# Design review: a minibinder for the CBM6 domain of a Formosa agariphila putative beta-glucuronidase

The starting design is a 91-residue minibinder that lays its beta sheet against strands of the target, the CBM6 domain of a putative beta-glucuronidase from Formosa agariphila. All structures and binding outcomes here are computed, not measured.

Target sequence: VDISAEEGVLTGAAKPSREAHRFKGSGFVDFKGGEGSITWYQENDGEPGDYSIRFRYMHNNHGKLHPMKLYVNDEYVRTIEFEPTGGWEKEWKFVPTIIVLQSGANNIKLETTGESGPFIDELFID

Starting design: MKTLIIEFTIDEENAVKLFIKNLKDAFDIDLPEEIFKKVIKEFFKEAKKAKDGKTVSTQVQTKFDGQMYYFLARIHKEDGKKSYTVFVLIN

Co-folded model of the target and the binder:
Amino acid sequence: VDISAEEGVLTGAAKPSREAHRFKGSGFVDFKGGEGSITWYQENDGEPGDYSIRFRYMHNNHGKLHPMKLYVNDEYVRTIEFEPTGGWEKEWKFVPTIIVLQSGANNIKLETTGESGPFIDELFID
Amino acid sequence: MKTLIIEFTIDEENAVKLFIKNLKDAFDIDLPEEIFKKVIKEFFKEAKKAKDGKTVSTQVQTKFDGQMYYFLARIHKEDGKKSYTVFVLIN
């Protein structure tokens, strides 16, 4: 399952954008050097348990990791770091992690930690 | 994406040996020992935050020979004993 970041609920400086290439769907989210969050709402038709997920992202801020807090169902899980991908145009990469989902409704949030965030295009749930 | 699960309750030195063996056996991957030492040191640092009956997690990433490796540790403390479930994620 893939879910566009811009179809989620955006807060703060997080805004939809189409000002790059090879994003999937209708666009991606740009934090514009500010602070904010993206929340994906996902209906899990499967069993509760561990799910492999990936964030599709891009940035070329030399020496920056843009750490973001990951929350699942409003509970902090861990902080995700985003290595530079080498460009701002089409150099999308994935960062994987594993989360625990309930059956039915879940929410998944990435929140900036003072170093803004990368362009974020999609959440993939395997 | 490739995923490997490594579980242990052993000390830091023996955990490094376990990671080396598991990555070699599962994927024929040889990472420098220093990478495993750094990763496991971060796990043990985070493990100090675990409270009895609770689980903490942390993810450490590293790059070697152009390939990213992600080491996610889920650390549970029960009766004063810590157990580690580590997911090695490779895109």

Binder strand 2 supplies hydrogen bonds through S57, Q59 and Q61. On strands 3 and 4, Y70, L72, F87 and L89 cover the target's V95–I98 stretch, while R74 forms a salt bridge with target D50. Both ends of the binder reach target P96.

1. The first variant combines M1→N and Q59→D. M1, at the N terminus, rests on target R54 and P96, and Q59 hydrogen-bonds to target T97 and the P96 backbone. The pair is predicted to disfavor complex formation strongly, so the start remains the working design. The binder cannot be placed reliably, which leaves no new contacts to interpret. Lost hydrogen bonds are a plausible cause, but either mutation could be responsible.

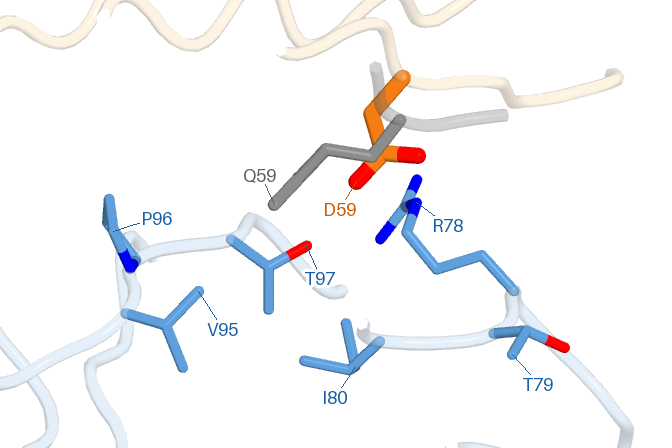
Q59→D beside target R78–I80 and V95–T97, with the old side chain gray, the new one orange and target residues blue. The close-ups each come from a single predicted structure, whose polar contacts are dashed; the text goes by what most predictions agree on, which may be fewer bonds.

2. N22→K in helix 1 and V88→I in strand 4 alter residues with no lasting target contact. Modeling suggests that the binder retains its affinity, and neither is kept. The new side chains also stay off the target, which probably explains the indifference, although L89 loses its contact with target I98.

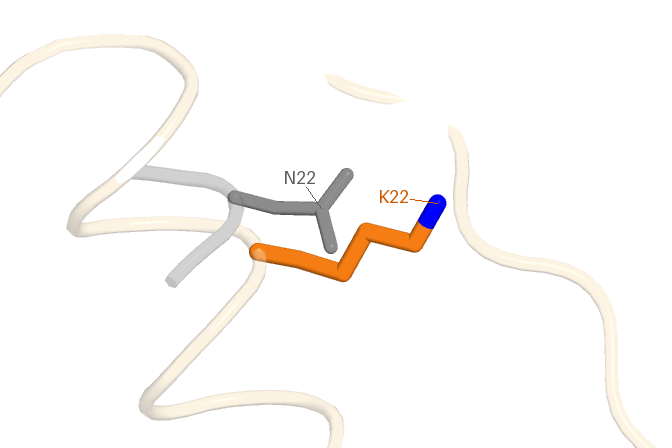
N22→K, with no target residue near enough to draw.

3. M68→N replaces a strand 3 methionine that lies against target E83. Computationally, this variant binds less well than the working design and is set aside. N68 hydrogen-bonds to E83, but Q61, Y70 and L89 lose packing against target E81, V95 and I98, respectively. The new bond apparently does not repay a looser fit across the sheet.

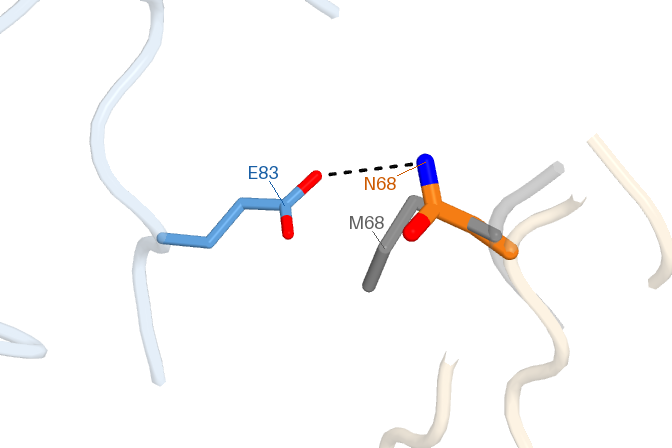
M68→N next to target E83.

4. M68→K comes with Y70→V, also in strand 3. The methionine touches target E83, and the tyrosine covers target V95 and P96. The predicted consequence for complex formation is a loss, and both are dropped. K68 hydrogen-bonds to the target F94 backbone, V70 reaches only P96, and binder N91 lets go of F94 and P96. Valine may be too small for this nonpolar patch, though its effect is not separated from the lysine's.

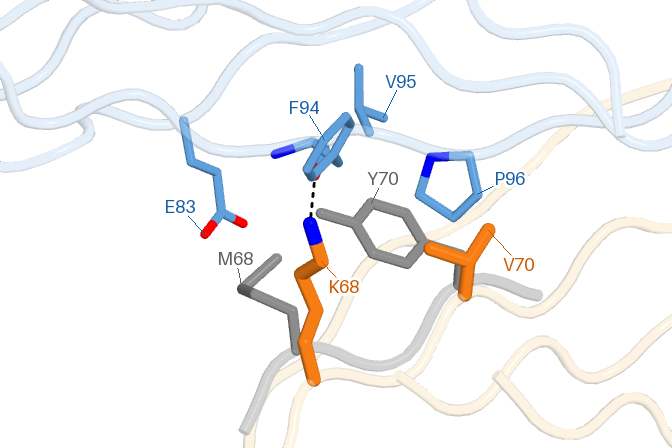
Y70→V and M68→K with target E83 and F94–P96.

5. L18→I changes a helix 1 residue off the interface, and L72→I a strand 3 residue that leans on target R78 and I98. In this variant the modeled interaction is slightly strengthened, and it becomes the working design. I72 now meets target R78 and T97. Binder S57 settles against R78 but gives up its bond to the target V77 backbone, M68 leaves target E83, and K63 is no longer near the like charge of target K93. The branched isoleucine may fit a little better, but the gain is small and neither mutation is tested alone.

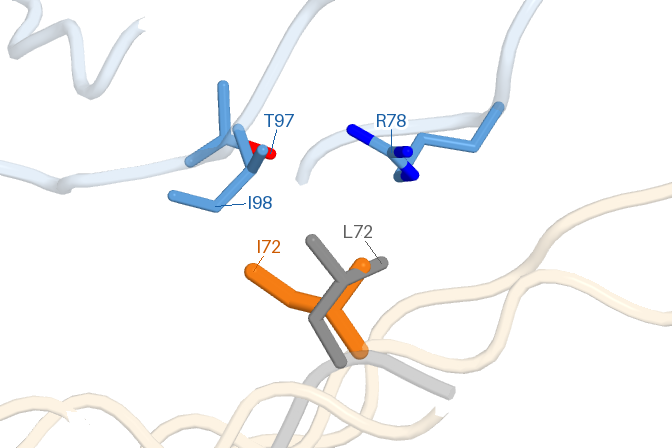
L72→I among target R78, T97 and I98.

6. Q59→V and Q61→N shorten two strand 2 side chains. Q59 bonds to target T97 and the P96 backbone, while Q61 lies along target E81 and bonds to its backbone. Together they are expected to disfavor complex formation heavily, and the working design stands. V59 rests on target R78, N61 only grazes E81, and binder S57 and I72 lose their packing against R78. A valine side chain cannot make the hydrogen bonds of Q59, which may account for the loss.

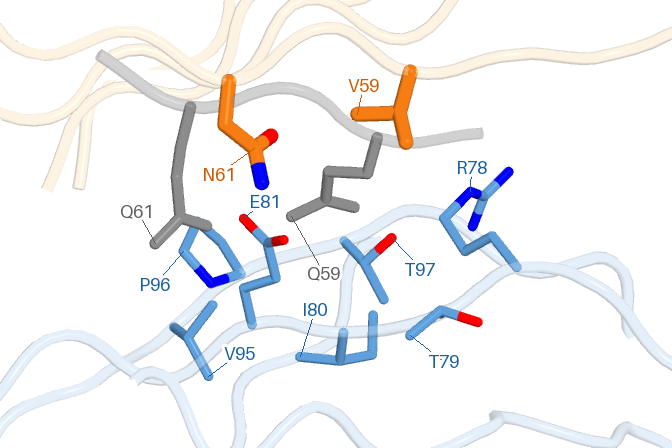
Q59→V and Q61→N facing target R78–E81 and V95–T97.

7. Q61→N is now made alone, at the glutamine that engages target E81. Modeling suggests that the binder gains affinity, and the mutation joins the working design. N61 keeps the bond to the E81 backbone without the accompanying packing. The shorter amide may make that bond at less cost in flexibility. This result also points to Q59→V as the damaging part of variant 6.

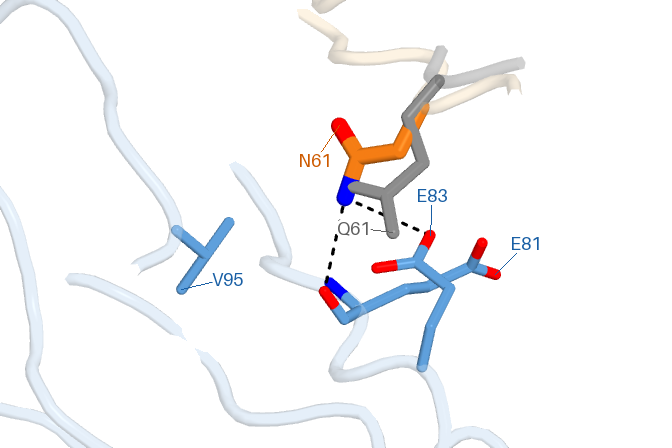
Q61→N near target E81, E83 and V95.

8. S57→D and I72→D put two acids beside target R78. S57 touches and hydrogen-bonds to that arginine, and I72 sits against it and target T97. Computationally, the variant compares unfavorably with the working design and is not kept. Both aspartates form salt bridges with R78, and D72 also bonds to target T97 and the I98 backbone. However, binder Q59 loses its bond to T97, and N61 its bond to target E81. Those losses, and the cost of stripping water from two carboxylates, may outweigh the charge pairing.

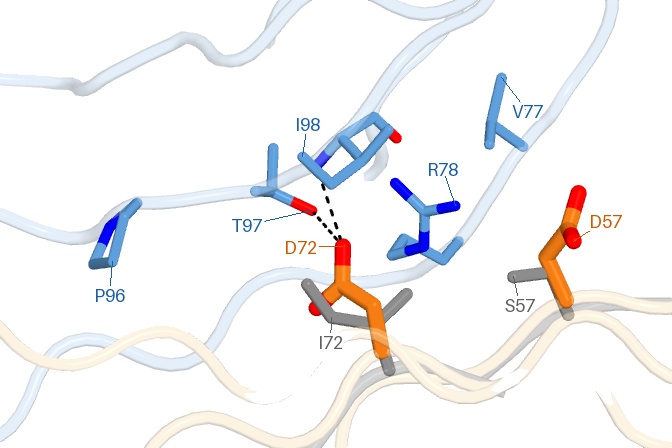
I72→D and S57→D with target V77, R78 and P96–I98.

9. L89→E replaces the strand 4 leucine that spans target P96, T97 and I98. The computed effect on binding is a loss, so leucine stays. E89 hydrogen-bonds to target S52 and still touches P96 and I98, but no longer T97. A charge pressed against this largely nonpolar surface probably costs more than the bond returns.

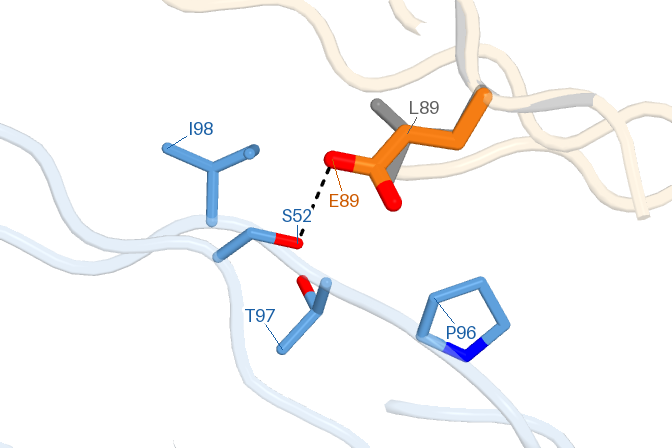
L89→E beside target S52 and P96–I98.

10. Y70→E and F87→K exchange aromatic rings for charges. Y70 covers target V95 and P96, and F87, in strand 4, rests on target I98. In this variant the predicted interaction is greatly weakened, and both mutations are discarded. No trustworthy binding arrangement emerges. The likely cause is removal of hydrophobic cover from both ends of the target's V95–I98 stretch, with each mutation's share unknown.

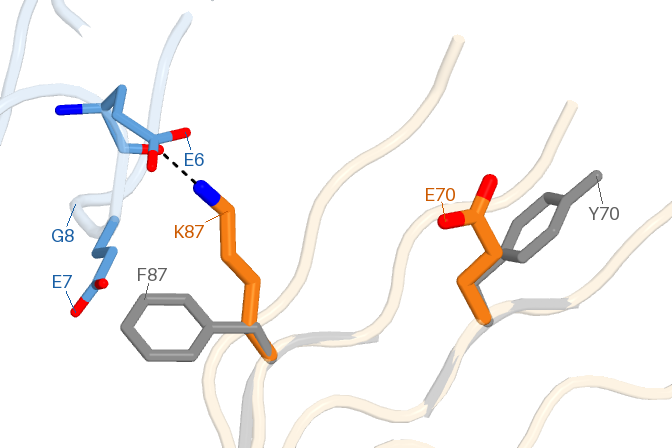
F87→K and Y70→E, with the old binder laid onto the new pose and target E6, E7 and G8 drawn.

11. M1→N is paired with Q59→Y. In the working design M1 touches target P96, and Q59 bonds to target T97 and the P96 backbone. The combination is predicted to disfavor complex formation sharply and is not adopted. N1 lies against target R54, while Y59 turns to target R78 and bonds to the T79 backbone. Binder S57 loses its hold on R78, and N61 its bond to target E81. The bulky ring seems to unsettle strand 2, although M1→N may contribute.

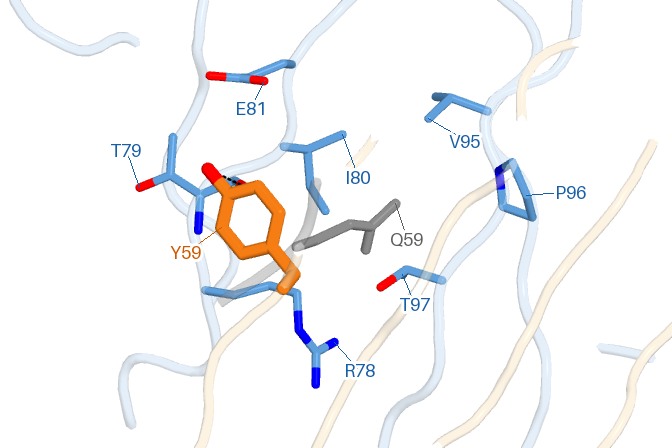
Q59→Y with target R78–E81 and V95–T97.

12. T3→I in strand 1 and N91→L at the C terminus change residues that have no stable target contact in the working design. Modeling suggests a gain in affinity, and both are carried forward. L91 nestles against target R54, F94 and P96, binder M1 regains R54, and I3 just brushes target S52. The leucine plausibly extends the hydrophobic interface, but no variant isolates it.

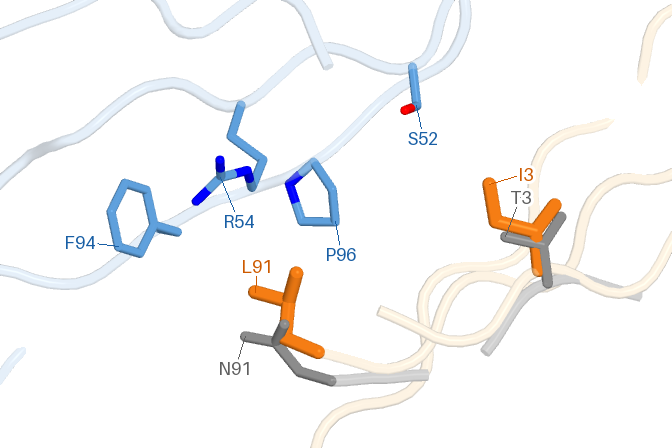
N91→L and T3→I near target S52, R54, F94 and P96.

13. L89→V trims the leucine lying across target P96, T97 and I98. Computationally, this variant binds comparably to the working design, which keeps leucine. V89 reaches only P96, and binder M1 loses its own contact with that proline. Taken with variant 9, this suggests that nonpolar character matters more than reach at position 89.

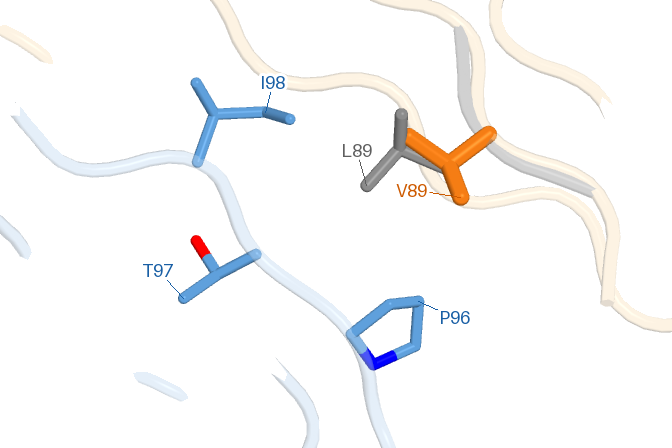
L89→V opposite target P96, T97 and I98.

14. D30→E alters a loop residue with no regular target contact, and T58→I a strand 2 residue that only skims target R78. The prediction for complex formation is little or no difference, and neither is kept. E30 remains off the target and I58 remains marginal, which probably explains the result. Binder Q59 gains contact with R78 and K63 forms a salt bridge with target E83, without evident benefit.

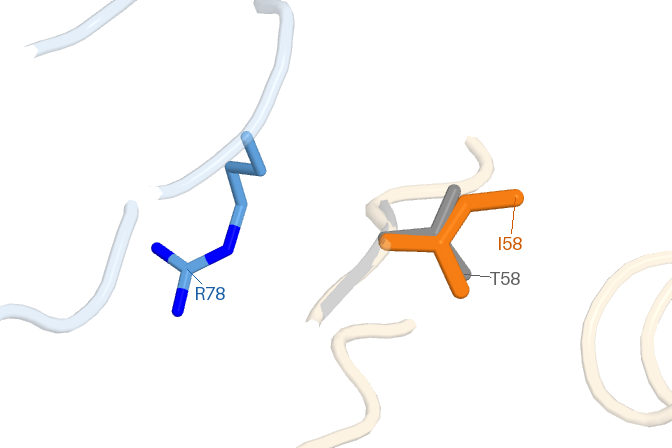
T58→I beside target R78.

The best design overall is variant 12, which carries T3→I, L18→I, Q61→N, L72→I and N91→L. It is predicted to bind far better than the start, with a confidently modeled interface.

Final design: MKILIIEFTIDEENAVKIFIKNLKDAFDIDLPEEIFKKVIKEFFKEAKKAKDGKTVSTQVNTKFDGQMYYFIARIHKEDGKKSYTVFVLIL

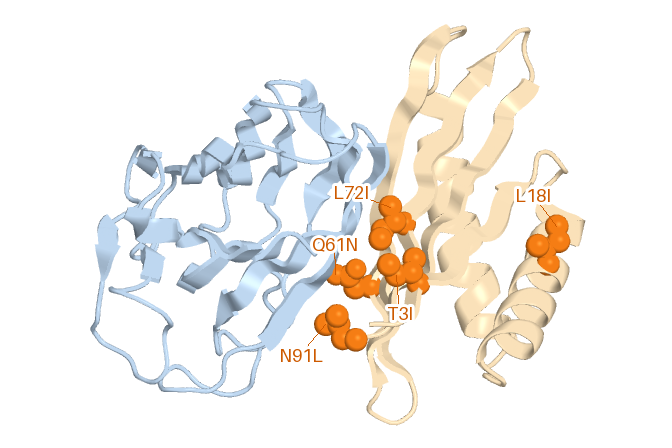
The final complex, with the target pale blue, the binder pale orange and side chains that differ from the start as orange spheres.

Against this target, the predictions favor hydrophobic cover over its F94–I98 strand, centered on P96. On the binder that means aromatic rings at 70 and 87, isoleucine or leucine at 72, leucine or valine at 89, and leucine at 91, tested only together with isoleucine at 3. Methionine remains the preferred choice at 1 and 68, though only 68 is ever changed alone.

They also favor well-placed hydrogen bonds from binder strand 2: glutamine at 59 for target T97 and the P96 backbone, asparagine at 61 for the target E81 backbone, and serine at 57 for target R78. Every variant that replaces Q59 fares far worse, although each carries a second mutation. Binder R74 pairs with target D50 in the final design, but its value is untested.

The predictions argue against putting charges on the nonpolar stretch, and against trading existing packing for extra polar contacts, even salt bridges to target R78.